# A nanobody interface on a Pseudoalteromonas transcriptional antiterminator

The target was a transcriptional antiterminator from Pseudoalteromonas, possibly a single domain of it, and the binder was a nanobody (VHH).

Target sequence: MTKRISCDLHDYFEIVCMRQSNIRITIKDKITYQGKAVDLKTHRGVEWLEVQLTDGEIKRINIAEVITLSACDNNPASHNFDIKL

Starting design: QVQLVESGGSLVQPGGSLRLSCAASGRTFDVVVMGWFRQAPGKEREFVAAISRLRGRTNYADSAKGRFTLSRDNTKNTVYLQMNSLKPDDTAVYYCAADSRPYLSEVAEDYDYWGQGTQVTVSS

Modelled complex:
Amino acid sequence: MTKRISCDLHDYFEIVCMRQSNIRITIKDKITYQGKAVDLKTHRGVEWLEVQLTDGEIKRINIAEVITLSACDNNPASHNFDIKL
Amino acid sequence: QVQLVESGGSLVQPGGSLRLSCAASGRTFDVVVMGWFRQAPGKEREFVAAISRLRGRTNYADSAKGRFTLSRDNTKNTVYLQMNSLKPDDTAVYYCAADSRPYLSEVAEDYDYWGQGTQVTVSS
Repeated sequence: MTKRISCDLHDYFEIVCMRQSNIRITIKDKITYQGKAVDLKTHRGVEWLEVQLTDGEIKRINIAEVITLSACDNNPASHNFDIKL
Repeated sequence: QVQLVESGGSLVQPGGSLRLSCAASGRTFDVVVMGWFRQAPGKEREFVAAISRLRGRTNYADSAKGRFTLSRDNTKNTVYLQMNSLKPDDTAVYYCAADSRPYLSEVAEDYDYWGQGTQVTVSS
């Protein structure tokens, strides 16, 4: 049985931005976004992940609302992972 | 592309203490988890502890909790395993491991990079 413990919440978002990974995010109410992680910004104590969607639009997501984060279809394969937050 | 070099393994008496070090070199930017496994003669390699490099979250095997402390120095790309209250059952080769996925995994196969090991012997 595989035993894995996720790193801290901020690690995941920092990692995908540093790598500019292709990601899939689910937030509450099962809303899902897919795109490239481009930046993580803090404004007045709230952290926002900026995701460039496939149509080129930048979506800003409050990371406190994220339920799942997947890094998918990236090279090398070791840059891909799935986490439930 | 990442090299791991362990040091600090030694012969020590029961109840004693020992500090292991693991220094990473090469493409260390891509490494986000480092940890320790150990292997005694005739036994399977066993998880000891892992630490995230960005924020220092740790995962310890039950056999290590309360006795071992894992810490990091990111300016040196080095992790340290402080081992206290050592017992003969702690005798093993200790291996440093590292990975680019953000899991503090207890499964050896989840780690892409490995050191050559350092011997720890706790005399009975």

All structures and binding effects described here were computed, and experiments might show otherwise. Numbering runs sequentially along each chain and follows no antibody scheme.

In the starting design, CDR3 ran along the target's N-terminal segment, where nanobody P102, L104 and E106 made main-chain hydrogen bonds with target C7, I5 and K3. CDR2 lay against the helix carrying target D11, E14, I15 and M18, while CDR1 reached target I15, R19 and H79. Salt bridges joined nanobody D30 to target R19, nanobody R55 to target D11 and E14, and nanobody D110 to target R4.

Each design carried mutations in the nanobody and was compared with the baseline, the best design up to that point. Mutations were carried forward only when the baseline changed.

## CDR1 and CDR3 around the rim

The first design combined V to I at position 33 with S to V at position 105, and predicted binding was weaker. V33 had only grazed target C7, as S105 had target K3 and R4. The variant could not be placed reliably on the target. Both mutations added bulk, but such marginal contacts did not explain the loss.

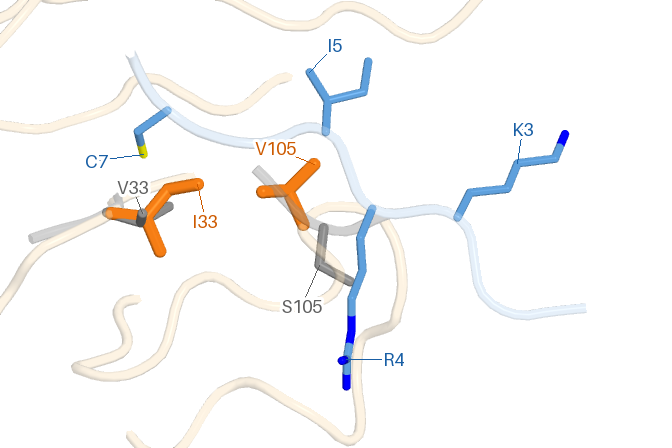
V to I at 33 and S to V at 105, laid onto the earlier pose near target K3, R4, I5 and C7, with old side chains gray, new ones orange and target residues blue. The close-ups each come from a single predicted structure, whose polar contacts are dashed; the text goes by what most predictions agree on, which may be fewer bonds.

With S to M at position 100 and D to H at position 112, predicted binding was essentially unchanged, and the baseline stayed. M100 kept the main-chain hydrogen bond to target R19 and replaced serine's hydrogen bond to target S78 with close packing. H112 lost the aspartate's faint contact with that same residue. The hydroxyl at 100 therefore seemed dispensable.

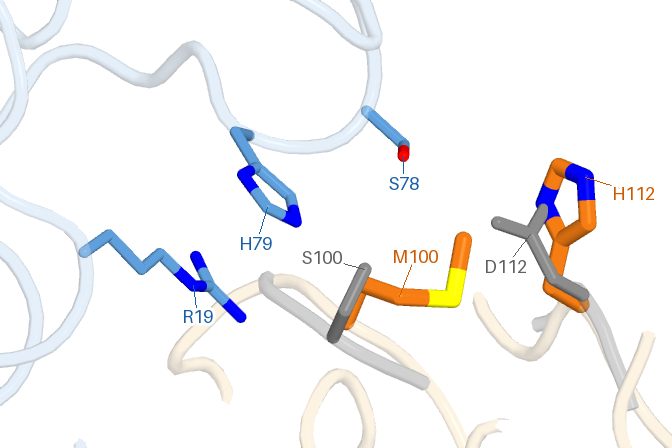
S to M at 100 and D to H at 112, with target R19, S78 and H79.

Changing D to S at position 30 and E to L at position 106 weakened predicted binding. D30 had paired with target R19 and hydrogen bonded to target H79, while E106 had lain against target K3. No dependable binding mode emerged. Removing acidic groups beside basic target residues may have been costly, particularly at 30, where serine could not form the salt bridge.

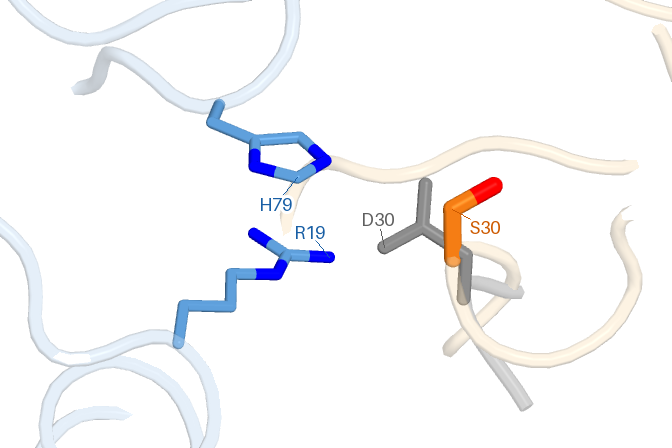
D to S at 30, with target R19 and H79.

## The CDR2 face and the CDR3 strand

Next came S to N at position 52 and V to I at position 107, for which predicted binding was weaker. S52 had sat against target C7 and hydrogen bonded to target D11, whereas V107 had only brushed target M1 and K3. The new complex was uncertain, but the larger asparagine may have crowded the space beside the cysteine.

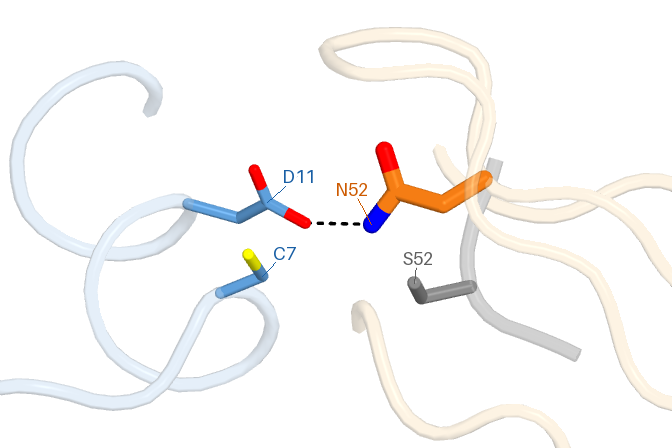
S to N at 52, with target C7 and D11.

The design with F to I at position 29 and L to R at position 54 gave weaker predicted binding. F29 had made no lasting target contact, but L54 had rested on target D11, I15 and M18. The variant's placement was unresolved. A charged arginine may have suited this partly nonpolar patch poorly, or losing the phenylalanine may have disturbed CDR1.

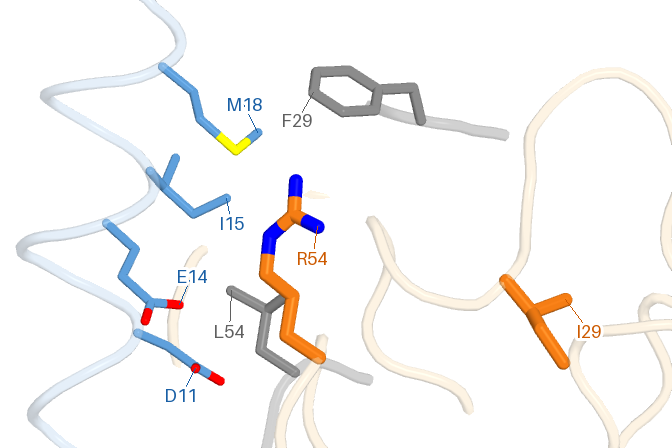
L to R at 54 and F to I at 29, with target D11, E14, I15 and M18.

For L to F at position 104 together with D to R at position 112, predicted binding was weaker. L104 had paired with the main chain of target I5 and fitted against target I5 and C7, while D112 had scarcely reached target S78. No convincing complex was obtained. The rigid ring may have fitted poorly, although the charge reversal could also have contributed.

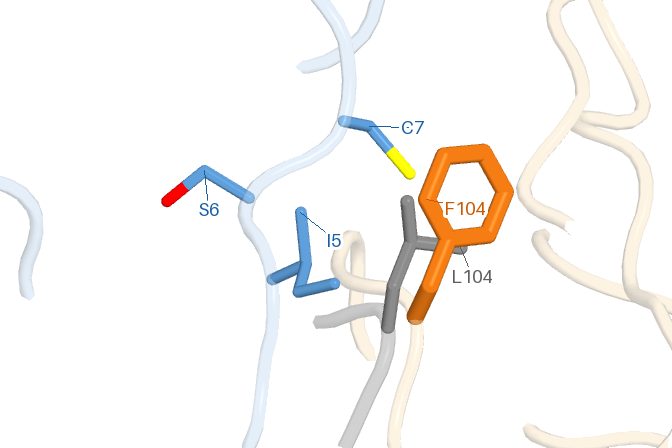
L to F at 104, with target I5, S6 and C7.

Mutating S to A at position 52 and E to G at position 106 made predicted binding stronger, and this design became the baseline. A52 stayed against target C7 but gave up the hydrogen bond to target D11. G106 lost the main-chain pairing with target K3 and only skimmed that residue and target T2. Nanobody R57 also left target D8. These losses did not explain the gain, though a small nonpolar group beside the cysteine or a more flexible CDR3 might have helped.

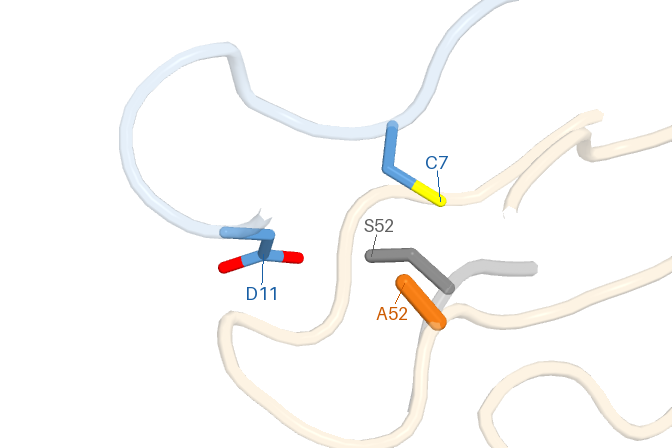
S to A at 52, with target C7 and D11.

## The target helix and its flanks

With V to I at position 32 and S to L at position 100, predicted binding was stronger, and both mutations entered the baseline. The longer I32 retained contact with target I15 and also reached target R19. L100 kept the main-chain bond to that arginine and leaned on target S78 in place of hydrogen bonding to it. Fuller nonpolar coverage plausibly helped, but neither mutation was tested alone.

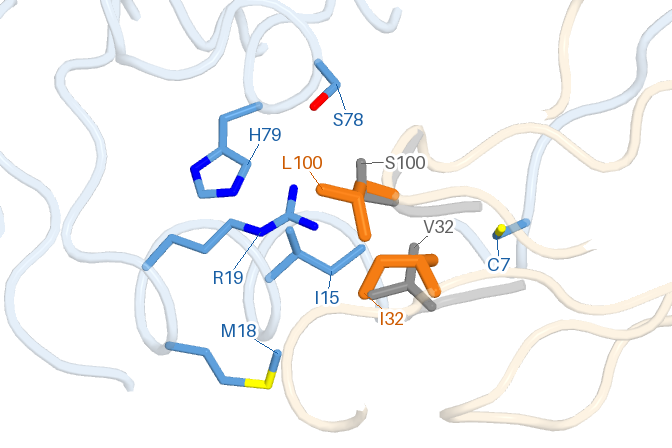
V to I at 32 and S to L at 100, with target C7, I15, M18, R19, S78 and H79.

R to K at position 55, paired with R to T at position 101, made predicted binding much weaker. In this baseline, R55 had spanned target D8, H10 and D11, hydrogen bonding to the histidine and, through its main chain, to D11. R101 had rested against target S78. The variant found no reliable placement. Lysine preserved the charge but lacked arginine's broad hydrogen-bonding group, and threonine may have been too short.

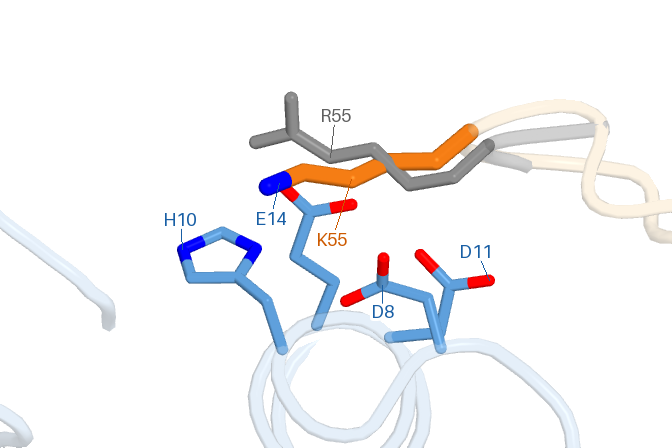
R to K at 55, with target D8, H10, D11 and E14.

Changing R to K at position 57 and L to A at position 104 left predicted binding far weaker. R57 had touched target C7 and hydrogen bonded to both the side chain and main chain of target S6. The complex became uncertain. Lysine might not have reproduced those bonds, and alanine would have left much of leucine's space against target I5 and C7 empty.

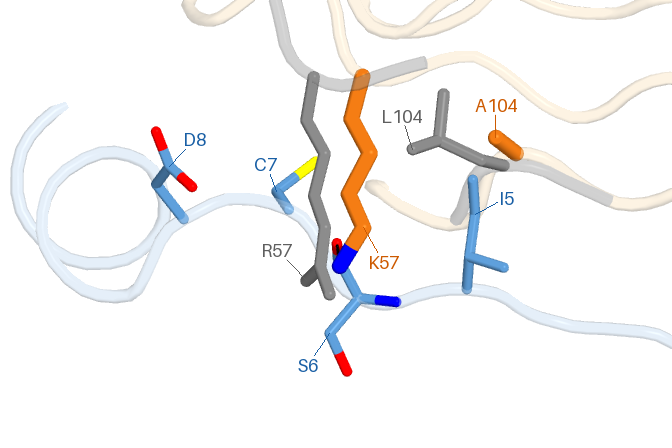
R to K at 57 and L to A at 104, with target I5, S6, C7 and D8.

For L to Y at position 54 with L to A at position 100, predicted binding was much weaker. L54 had covered target D11 and I15, and L100 had met target S78. The model could not position the variant with confidence. Tyrosine may have been too bulky against the helix, while alanine offered little surface for packing.

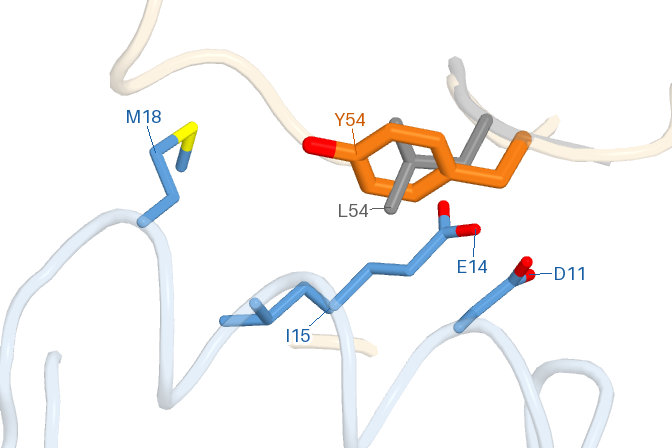
L to Y at 54, with target D11, E14, I15 and M18.

A design carrying R to G at position 55 and L to S at position 100 showed far weaker predicted binding. Glycine removed the side chain that had stretched across target D8, H10 and D11, and no clear binding mode remained. Serine at 100 had supported a defined complex in earlier baselines, which cast more suspicion on losing the arginine without isolating it.

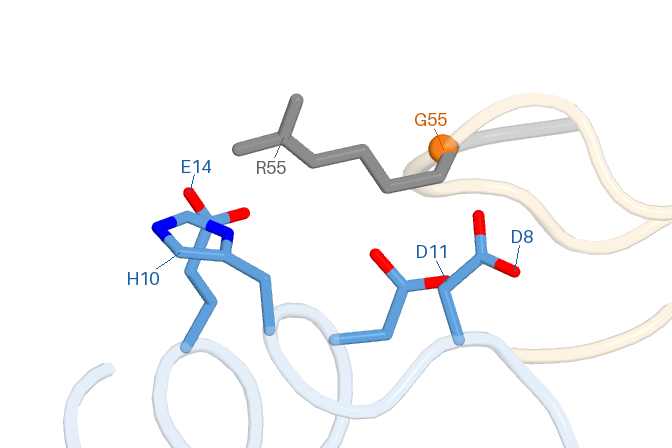
R to G at 55, with target D8, H10, D11 and E14.

After I to V at position 32 and D to N at position 99, predicted binding was much weaker. V32 still touched target I15 but no longer reached target R19. Neither residue at 99 contacted the target steadily. Elsewhere, nanobody R57 and P102 lost hydrogen bonds to target S6 and Y12 and gained contacts with target D8 and C7, respectively. Nanobody R55 regained a salt bridge to target D11. These mixed changes did not readily explain so large a loss, and D99 may have helped shape CDR3.

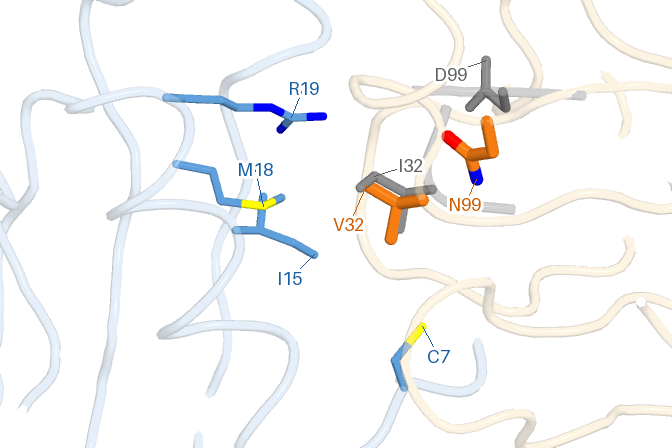
I to V at 32 and D to N at 99, with target C7, I15, M18 and R19.

## CDR3 between the target's terminal segments

Combining L to G at position 100 with Y to E at position 103 gave far weaker predicted binding. Y103 had lain against target R4 and F81 and hydrogen bonded to the main chain of target D82. The variant's placement was doubtful. Glutamate may have been ill suited near that phenylalanine and aspartate, and glycine left no side chain to meet target S78.

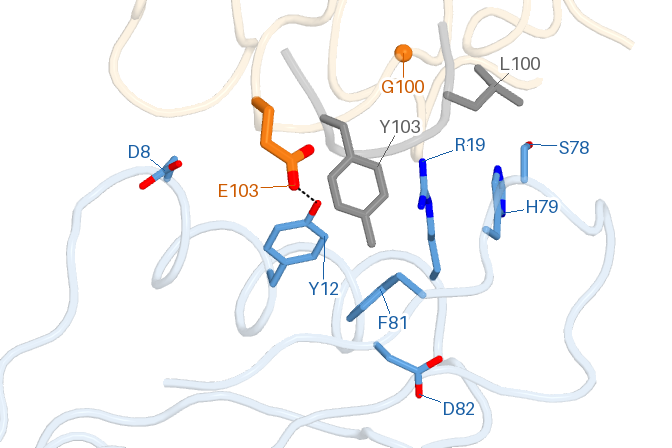
L to G at 100 and Y to E at 103, with target D8, Y12, R19, S78, H79, F81 and D82.

With F to I at position 29 and L to R at position 100, predicted binding was much weaker. F29 had only grazed target M18 in this baseline. No trustworthy complex was modelled. Arginine at 100 would have brought positive charge near target R19, a possible repulsion, although isoleucine at 29 had also accompanied an earlier predicted loss.

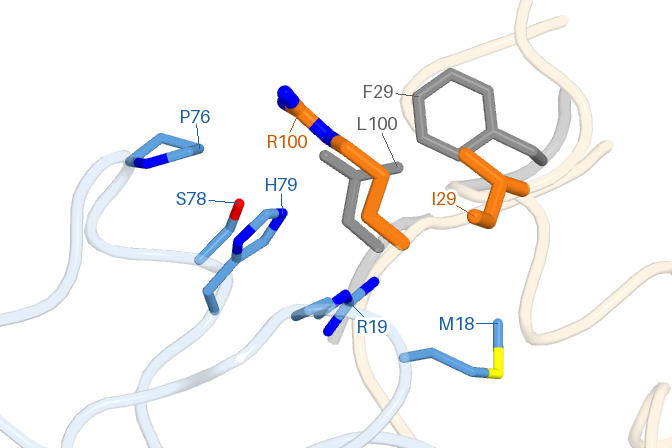
F to I at 29 and L to R at 100, with target M18, R19, P76, S78 and H79.

P to G at position 102, together with L to I at position 104, greatly weakened predicted binding. P102 had nestled among target Y12, I15 and F81, with its main chain hydrogen bonded to the tyrosine. The variant's position was unresolved. Glycine removed both the ring's surface and its rigidity, and isoleucine's different branching may have altered the fit against target I5 and C7.

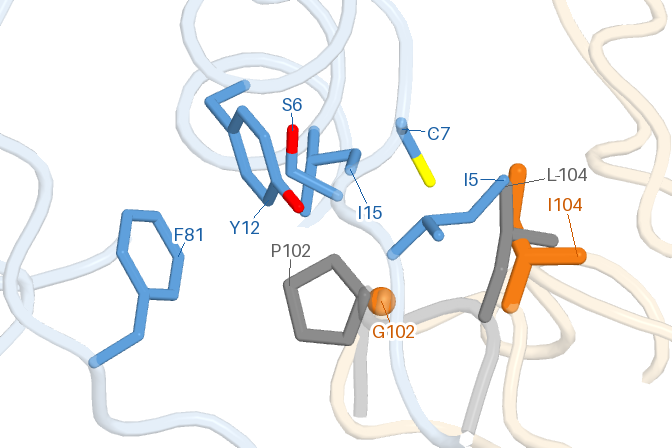
P to G at 102 and L to I at 104, with target I5, S6, C7, Y12, I15 and F81.

For D to E at position 110 and D to T at position 112, predicted binding was far weaker. E110 retained the salt bridge to target R4, while T112 lost a marginal contact with target S78. Nanobody R57 and P102 lost their hydrogen bonds to target S6 and Y12. A shift in the loops was possible, but the local contacts explained little.

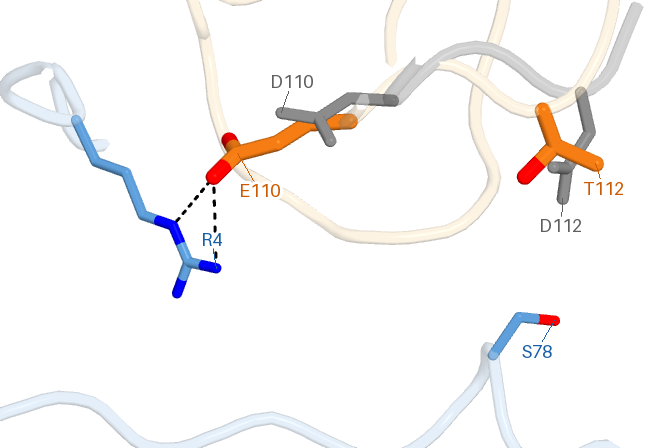
D to E at 110 and D to T at 112, with target R4 and S78.

Changing Y to I at position 103 and V to I at position 107 produced stronger predicted binding and a new baseline. I103 kept contact with target R4 but gave up target F81 and D82. I107 settled against target K3 and R4, where valine had made no steady contact. Nanobody G106 formed a main-chain bond with target K3, nanobody N59 bonded to the main chain of target T2, and framework F47 met target M1. Nanobody R57 lost its bond to the side chain of target S6. Closer engagement of the target's N-terminus may have outweighed the losses, though neither mutation could be credited alone.

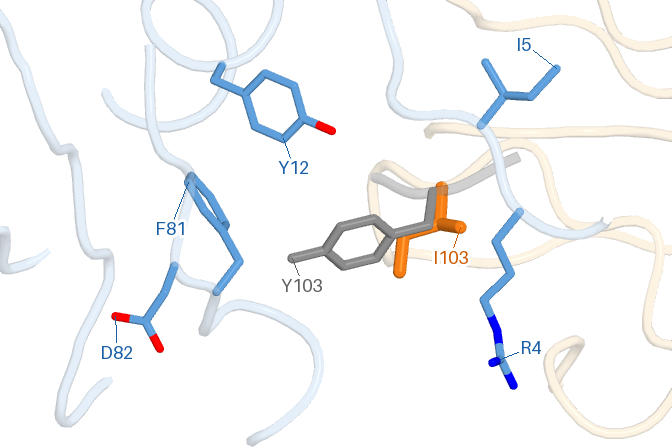
Y to I at 103, with target R4, I5, Y12, F81 and D82.

## The whole interface

That design was the best overall, with a confidently modelled interface and far stronger predicted binding than the start. It carried I32, A52, L100, I103, G106 and I107.

Final design: QVQLVESGGSLVQPGGSLRLSCAASGRTFDVIVMGWFRQAPGKEREFVAAIARLRGRTNYADSAKGRFTLSRDNTKNTVYLQMNSLKPDDTAVYYCAADLRPILSGIAEDYDYWGQGTQVTVSS

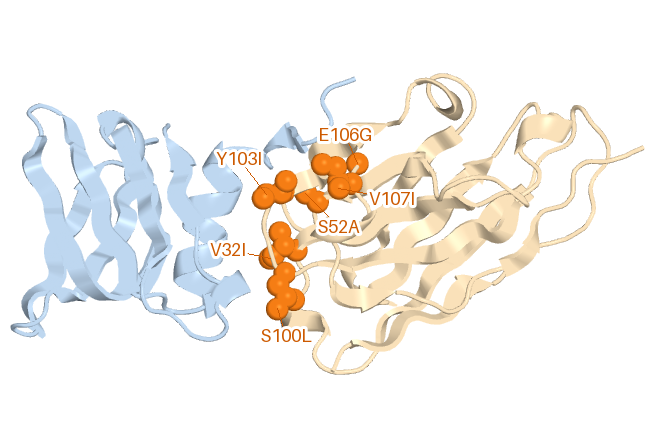
The final complex, with the target pale blue, the nanobody pale orange and side chains that differ from the start as orange spheres.

Because mutations came in pairs, preferences at single positions remained inferences. The predictions favored a CDR3 paired with the main chain of target K3 and I5. Proline at 102 fitted among target C7, Y12, I15 and F81, and leucine at 104 covered target I5 and C7. Isoleucines at 103 and 107 lay along target R4, with glycine at 106 beside target K3.

Around the helix, the predictions favored a small residue at 52 and medium-sized aliphatic side chains at 32, 54 and 100. They also favored retaining aspartates at 30 and 110 opposite target R19 and R4, and arginines at 55 and 57 across target S6 to D11.

The predictions argued against extra bulk at 52 or 54, positive charge at 100, an acid at 103, and replacing P102 or L104. Even lysine for arginine, or glutamate for aspartate, appeared only in designs with much weaker predicted binding, so preserving charge was no safeguard.